Ranking minibinder variants against an Asp23/Gls24 family protein

The surface covered by this binder combined a valine-rich strand, part of a helix and several loops bearing acidic side chains. It belonged to an Asp23/Gls24 family envelope stress response protein from Entomoplasmatales. All structures were computed, and every shift in binding was likewise a prediction, not a measurement.

Target sequence: MNTIDKSVIKVIKDAIVTVPGVVSFSNFNADSYDEIATNDINNAIEFTNTDNITRFRIHVIILSGVNIKDVIKEIQIRVKYELEKISKFTMKYMVDVVVDDLA

Starting minibinder, 92 residues: NLKKKKLSIKELRKLARKYLRKATEGFGEELIELLAELFQILLFNVKKAKSEEEKKEILKIFDEVKEIFESFVDEKDKKEHDKIIEEIEKYR

This is the structural model for those sequences.
């Protein structure tokens, strides 16, 4: 598994905790669906480098009753912006969001 | 065939959340069929609910599934499912 720079992980975490409607991160490797909520973002992020673009897939739990698409879009916008900002807009990122549960 | 099987509330919630994950992973083209199947499962189960409390729990799950459906399904495809959604709403 490739290692992600800790500063990149912090940027992603800080961007996401500000998004209204996000309850927590989701451990996509958890043994049981009842145990997926996590504060450890390392268990909630997948990443790949393809075609000179770094793509992140971020697993979250979202508050029930909110507009799911709007929350996903806000996560994508904020994370992408903050990642590109720390690279001084020399790197391109794609951000995918997977909602594993509603809480 | 889950469409004609009584499921526990826990099993119904697990199924709805599985489809939520699939919807957000980009399962767009097959999502409509899966959601239609889930509506049929919910209709069967709400008809067979043994108590008002069970019926209310099934309707909560239905509201979550409808939320997924309305978030991800195009307007043209929504009309095809109005009838089954209205059928389930009658139990509210």
């Amino acid at each position: 598994m490739n290692t992600i720079d800790k500063s990149v992980i912090k940027v992603i975490k800080d961007a996401i905790v500000t998004v209204p409607g996000v309850v927590s991160f989701s451990n996509f490797n958890a043994d049981s669906y009842d145990e997926i909520a996590t504060n450890d973002i390392n268990n909630a992020i997948e990443f790949t480098n393809t075609d000179n673009i770094t793509r992140f897939r971020i697993h979250v739990i979202i508050l029930s009753g909110v507009n799911i698409k709007d929350v996903i879009k806000e996560i994508q916008i904020r994370v992408k912006y903050e990642l590109e900002k720390i690279s001084k807009f020399t790197m391109k990122y794609m951000v995918d969001v997977v909602v594993d549960d509603l809480a | 065939n889950l469409k004609k099987k009584k499921l526990s509330i826990k099993e119904l919630r697990k199924l709805a959340r599985k489809y939520l994950r699939k919807a957000t992973e980009g399962f767009g083209e097959e999502l409509i069929e899966l959601l239609a199947e889930l509506f049929q499962i919910l209709l069967f189960n709400v008809k067979k609910a043994k108590s008002e409390e069970e019926k209310k729990e099934i309707l909560k799950i239905f509201d979550e599934v409808k939320e997924i459906f309305e978030s991800f399904v195009d307007e043209k495809d929504k009309k095809e499912h109005d009838k089954i959604i209205e059928e389930i709403e009658k139990y509210r």

Helix 1 of the binder lay against the target's V98 to L102 stretch and reached Y33 and I72, while helix 3 met target G65, I68, K69 and I72. Each mutant was made from, and compared with, the working design, meaning the best binder so far.

The first change was T24Q, in helix 1. The threonine had touched target I72, V98 and V99 and hydrogen-bonded to the V99 backbone. What T24Q produced was tighter predicted binding, and it was kept. Glutamine retained the bond and both valine contacts, and its longer reach may have suited that backbone better.

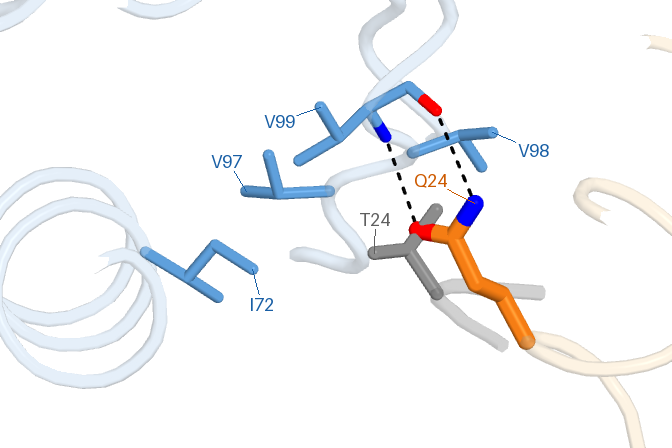
T24Q beside target I72, V98 and V99, with the old side chain gray, the new one orange and target residues blue. Each close-up shows one of several predicted models, with close polar atoms joined by dashes; a bond that most other predictions lack is treated as absent in the text.

E67D+S71I altered helix 3, where E67 had hydrogen-bonded to target S64 and the G65 backbone, and S71 had rested against target I68. The pair made the predicted interaction far weaker. The mutant could not be placed reliably on the target, so contacts offered no explanation.

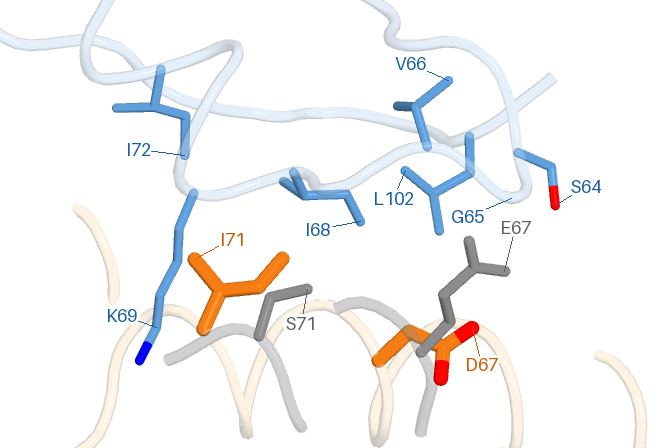
E67D+S71I near target S64, G65, I68 and K69.

Q24L+I68S replaced the new glutamine, which met target V98 and V99, and the binder's own I68, which touched target L102. Computed binding afterward was much weaker, with no dependable arrangement of the complex. A leucine side chain cannot hydrogen-bond to the V99 backbone, though the loss of isoleucine could also have mattered.

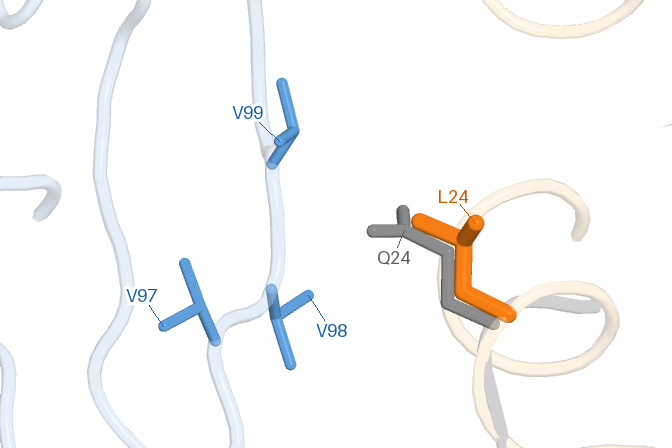
Q24L beside target V97, V98 and V99.

A16K lengthened a helix 1 residue that had no lasting contact with the target. On the prediction, I'd call it a winner by a wide margin, and it joined T24Q in the working design. The lysine formed a salt bridge with target D101, probably supplying a favorable charge where alanine had offered nothing. Binder R17 and L20 also gained contact with D101.

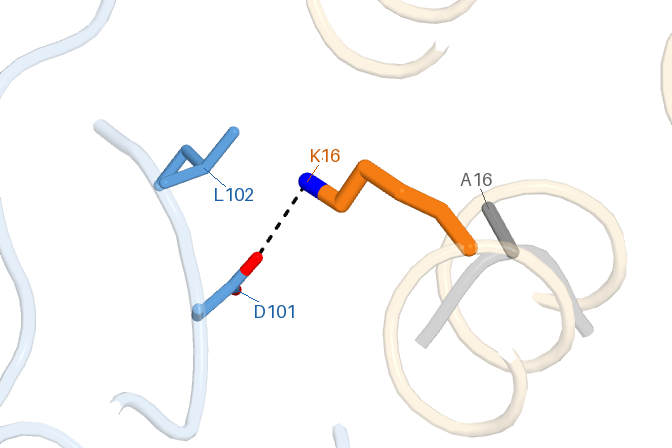
A16K beside target D101 and L102.

L20F+E67D changed a helix 1 leucine lying against target V99, D101 and L102, along with the glutamate beside target S64 and G65. What this mutant did to modelled binding was reduce it sharply. F20 touched target I68, V99 and L102, D67 kept the G65 bond, and binder E64 lost its bond to target S64 and sat near D101. Ring bulk or repulsion between those acids might have been responsible.

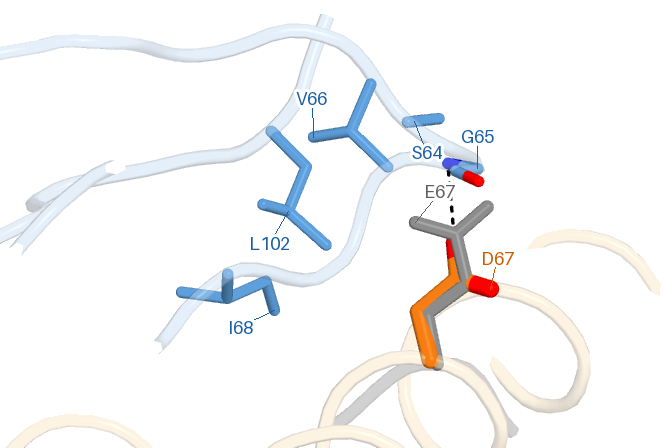
E67D near target S64, G65 and L102.

K14I+R21P lay in helix 1, where K14 had no steady partner and R21 leaned on target V98. Predicted recognition of the target was far poorer than in the working design. I14 grazed target Y33 and P21 still met V98, but binder R17 and L20 lost contact with D101. Proline may have distorted the helix, although its effect was not isolated.

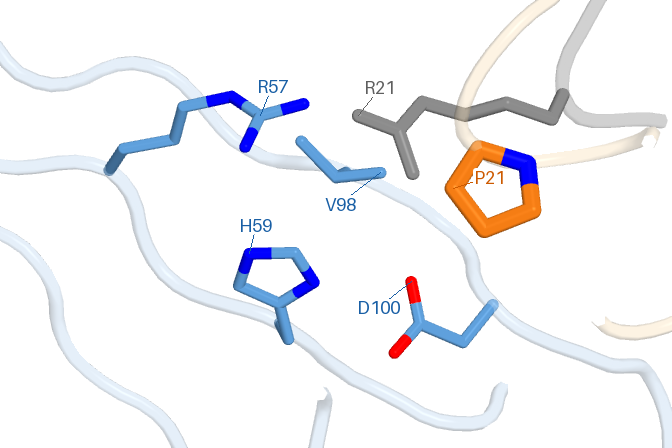
R21P near target R57, V98 and D100.

S71L replaced a serine that touched target I68 and hydrogen-bonded to its backbone. The result was weaker predicted binding. Leucine lay against target I68 and K69 without the bond, suggesting that a small polar group suited this spot better than added hydrophobic surface.

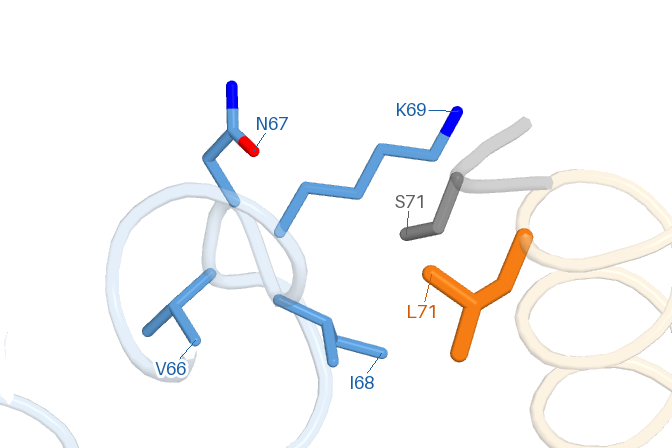
S71L beside target N67, I68 and K69.

K14T exchanged a lysine that lacked a consistent target contact. It made the computed interaction neither appreciably stronger nor weaker, and was not kept. Threonine only brushed target Y33, as might be expected at the rim of an interface.

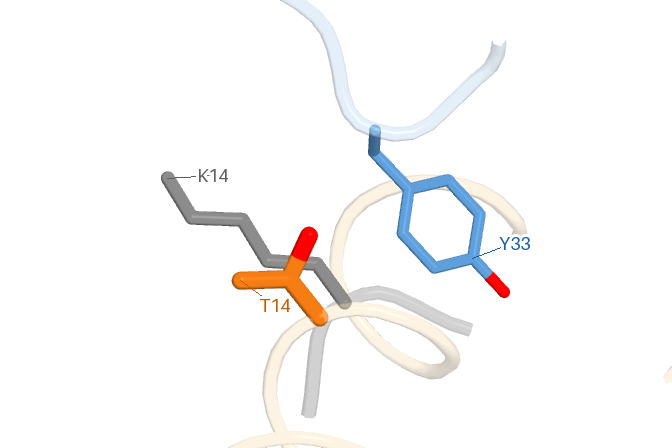
K14T beside target Y33.

K10D reversed the charge of a helix 1 residue salt-bridged to target D34. Predicted binding afterward was about the same, and K10 stayed. Aspartate found no steady partner, so the bridge had probably been worth little, as is common for those exposed to water.

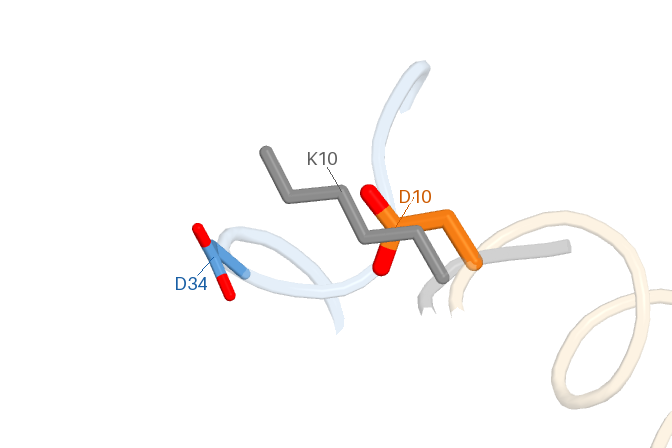
K10D with target D34.

In R17Y+S71N, the helix 1 arginine had touched target Y33 and D101 and bonded to the Y33 backbone, while the serine had bonded to target I68. I'd call the pair a heavy loser for predicted binding. Y17 met target Y33, I36 and D100, and N71 bonded to the backbones of target I68 and K69. Losing a positive charge beside acidic loops may have hurt, but so may the larger residue at 71.

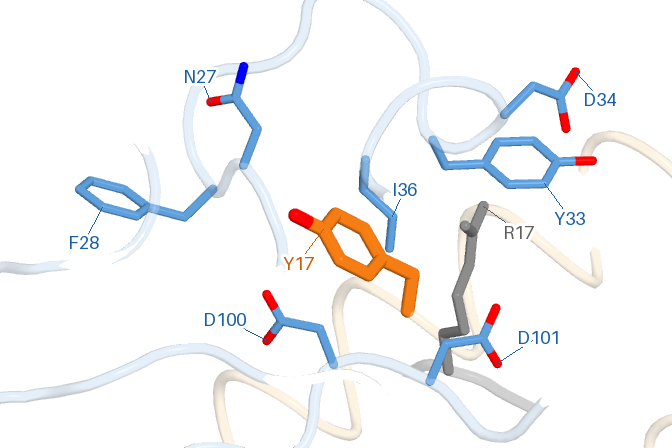
R17Y among target Y33, I36, D100 and D101.

L20K+S71Q changed the leucine against target V99, D101 and L102 and the serine at target I68. Its effect on modelled binding was a large reduction, and no trustworthy placement emerged. Putting a charge between hydrophobic side chains was one plausible cost.

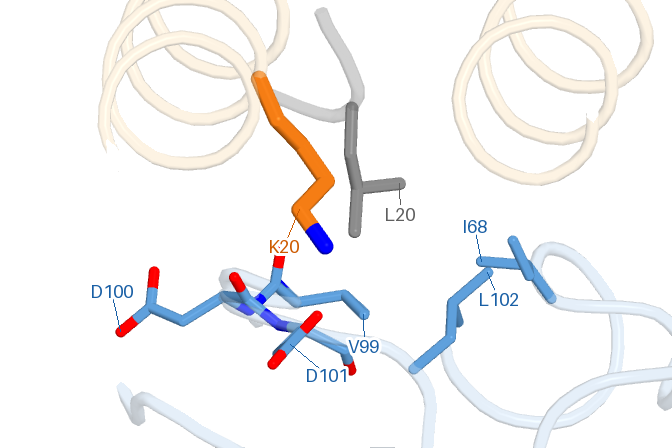
L20K near target V99, D101 and L102.

K14Y+F72I replaced the peripheral lysine and a helix 3 phenylalanine resting on target I68 and K69. In this mutant, predicted recognition was poorer. Y14 skimmed target D31, I72 had no stable contact, and binder L20 lost its packing. Since K14T had been neutral, the missing phenylalanine ring seemed the likelier cause, though it was not tested alone.

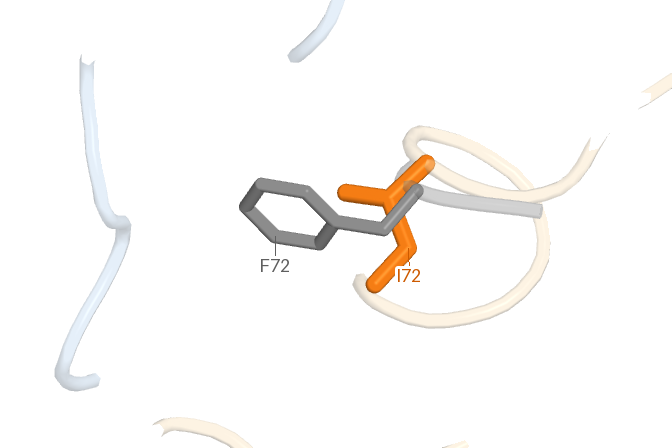
F72I, with no target residue near enough to be drawn.

E64Q+E67D altered two helix 3 glutamates. E64 had bonded to target S64 and touched L102, while E67 had touched S64 and bonded to the G65 backbone. What the pair produced was tighter computed binding, and both changes entered the working design. Q64 kept the old contacts and added a hydrogen bond to the target's L102 backbone, while D67 retained the G65 bond. An amide can donate such a bond and carries no charge to repel nearby acids, which may explain the gain, but neither change was tried alone.

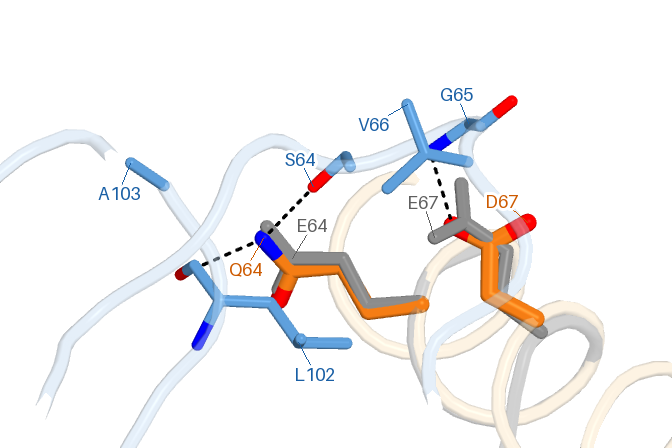
E64Q+E67D beside target S64, G65 and L102.

L20Q put an amide in place of the leucine contacting target V99, D101 and L102. Relative to the new working design, it made the predicted interaction far weaker. Glutamine bonded to the V99 backbone but gave up leucine's packing, apparently a poor trade on this hydrophobic patch.

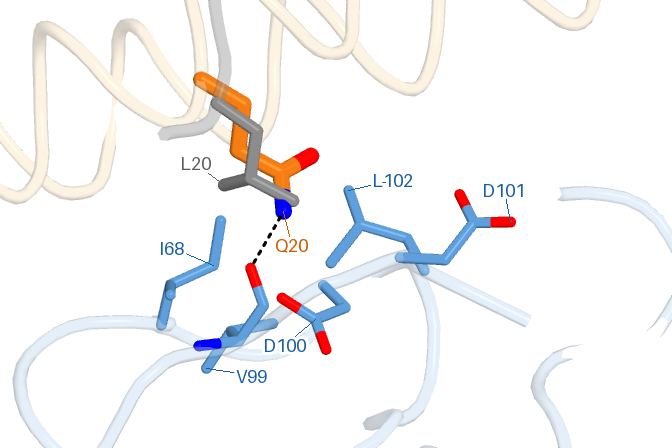
L20Q near target V99, D101 and L102.

S71M returned to the serine bonded to the backbone of target I68. Modelled binding after this change was weaker. Methionine spread over target N67, I68 and K69, with a backbone hydrogen bond to K69, yet the bond to I68 was gone. As with leucine, broader contact seemed not to compensate.

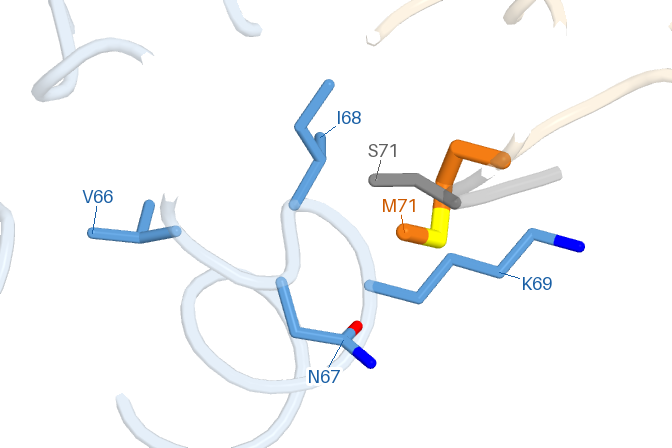
S71M beside target N67, I68 and K69.

R21Y replaced an arginine that touched target V98 and formed a salt bridge with D100. I'd call it neutral for predicted binding, and R21 remained. Tyrosine lay against both residues and hydrogen-bonded to D100, plausibly an even exchange.

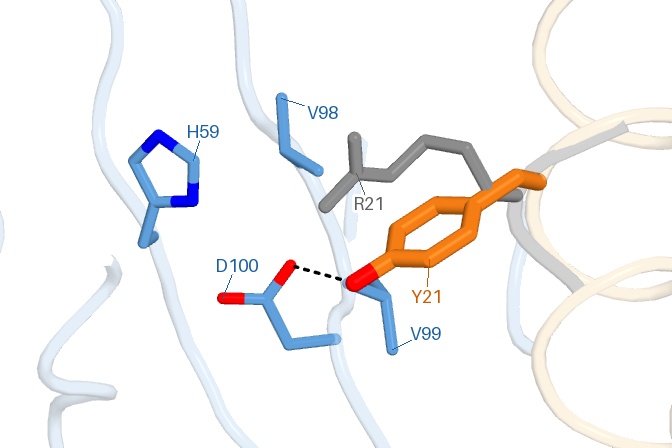
R21Y near target V98 and D100.

R17Y+S71T changed the arginine against target Y33 and D101 and the serine bonded to target I68. What it did to computed binding was reduce it greatly. Y17 again met target Y33, I36 and D100, T71 traded the I68 bond for a backbone bond to target K69, and binder F72 lost its contacts. Either the lost charge or a disturbed helix 3 could have accounted for this.

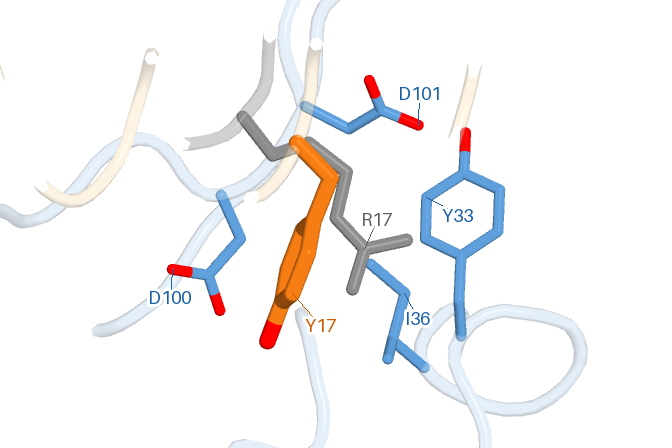
R17Y among target Y33, I36, D100 and D101.

The best design overall carried A16K+T24Q+E64Q+E67D. It was predicted to bind far better than the start, with a confidently modelled interface.

Final sequence: NLKKKKLSIKELRKLKRKYLRKAQEGFGEELIELLAELFQILLFNVKKAKSEEEKKEILKIFDQVKDIFESFVDEKDKKEHDKIIEEIEKYR

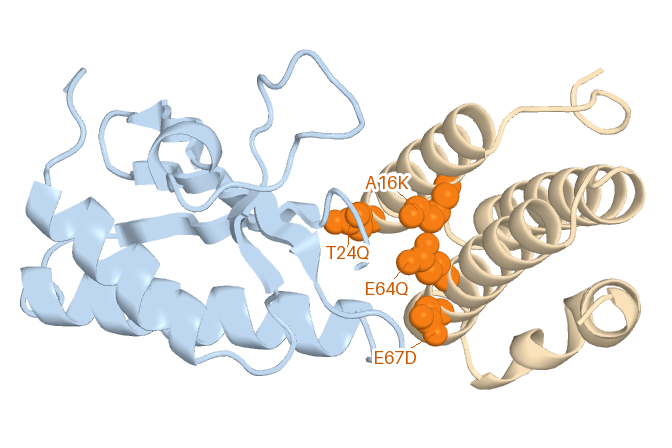
The final complex, with the target pale blue, the binder pale orange and the side chains changed from the start as orange spheres.

On binder helix 1, the predictions favored leucine at 20 against target V99 and L102, lysine at 16 to pair with D101, and glutamine at 24 to bond to the V99 backbone. Arginine at 17 probably helped near target Y33 and D101, although it was only replaced in pairs. Position 21 accepted arginine or tyrosine, and positions 10 and 14 tolerated the single changes tried.

On helix 3, they favored Q64 together with D67, bonding to target S64, L102 and G65, a small serine at 71 for the backbone of target I68, and probably an aromatic ring at 72 over target I68 and K69. They argued against a polar residue at 20 and bulky ones at 71 and, less certainly because the changes were paired, against phenylalanine at 20, proline at 21 and leucine at 24.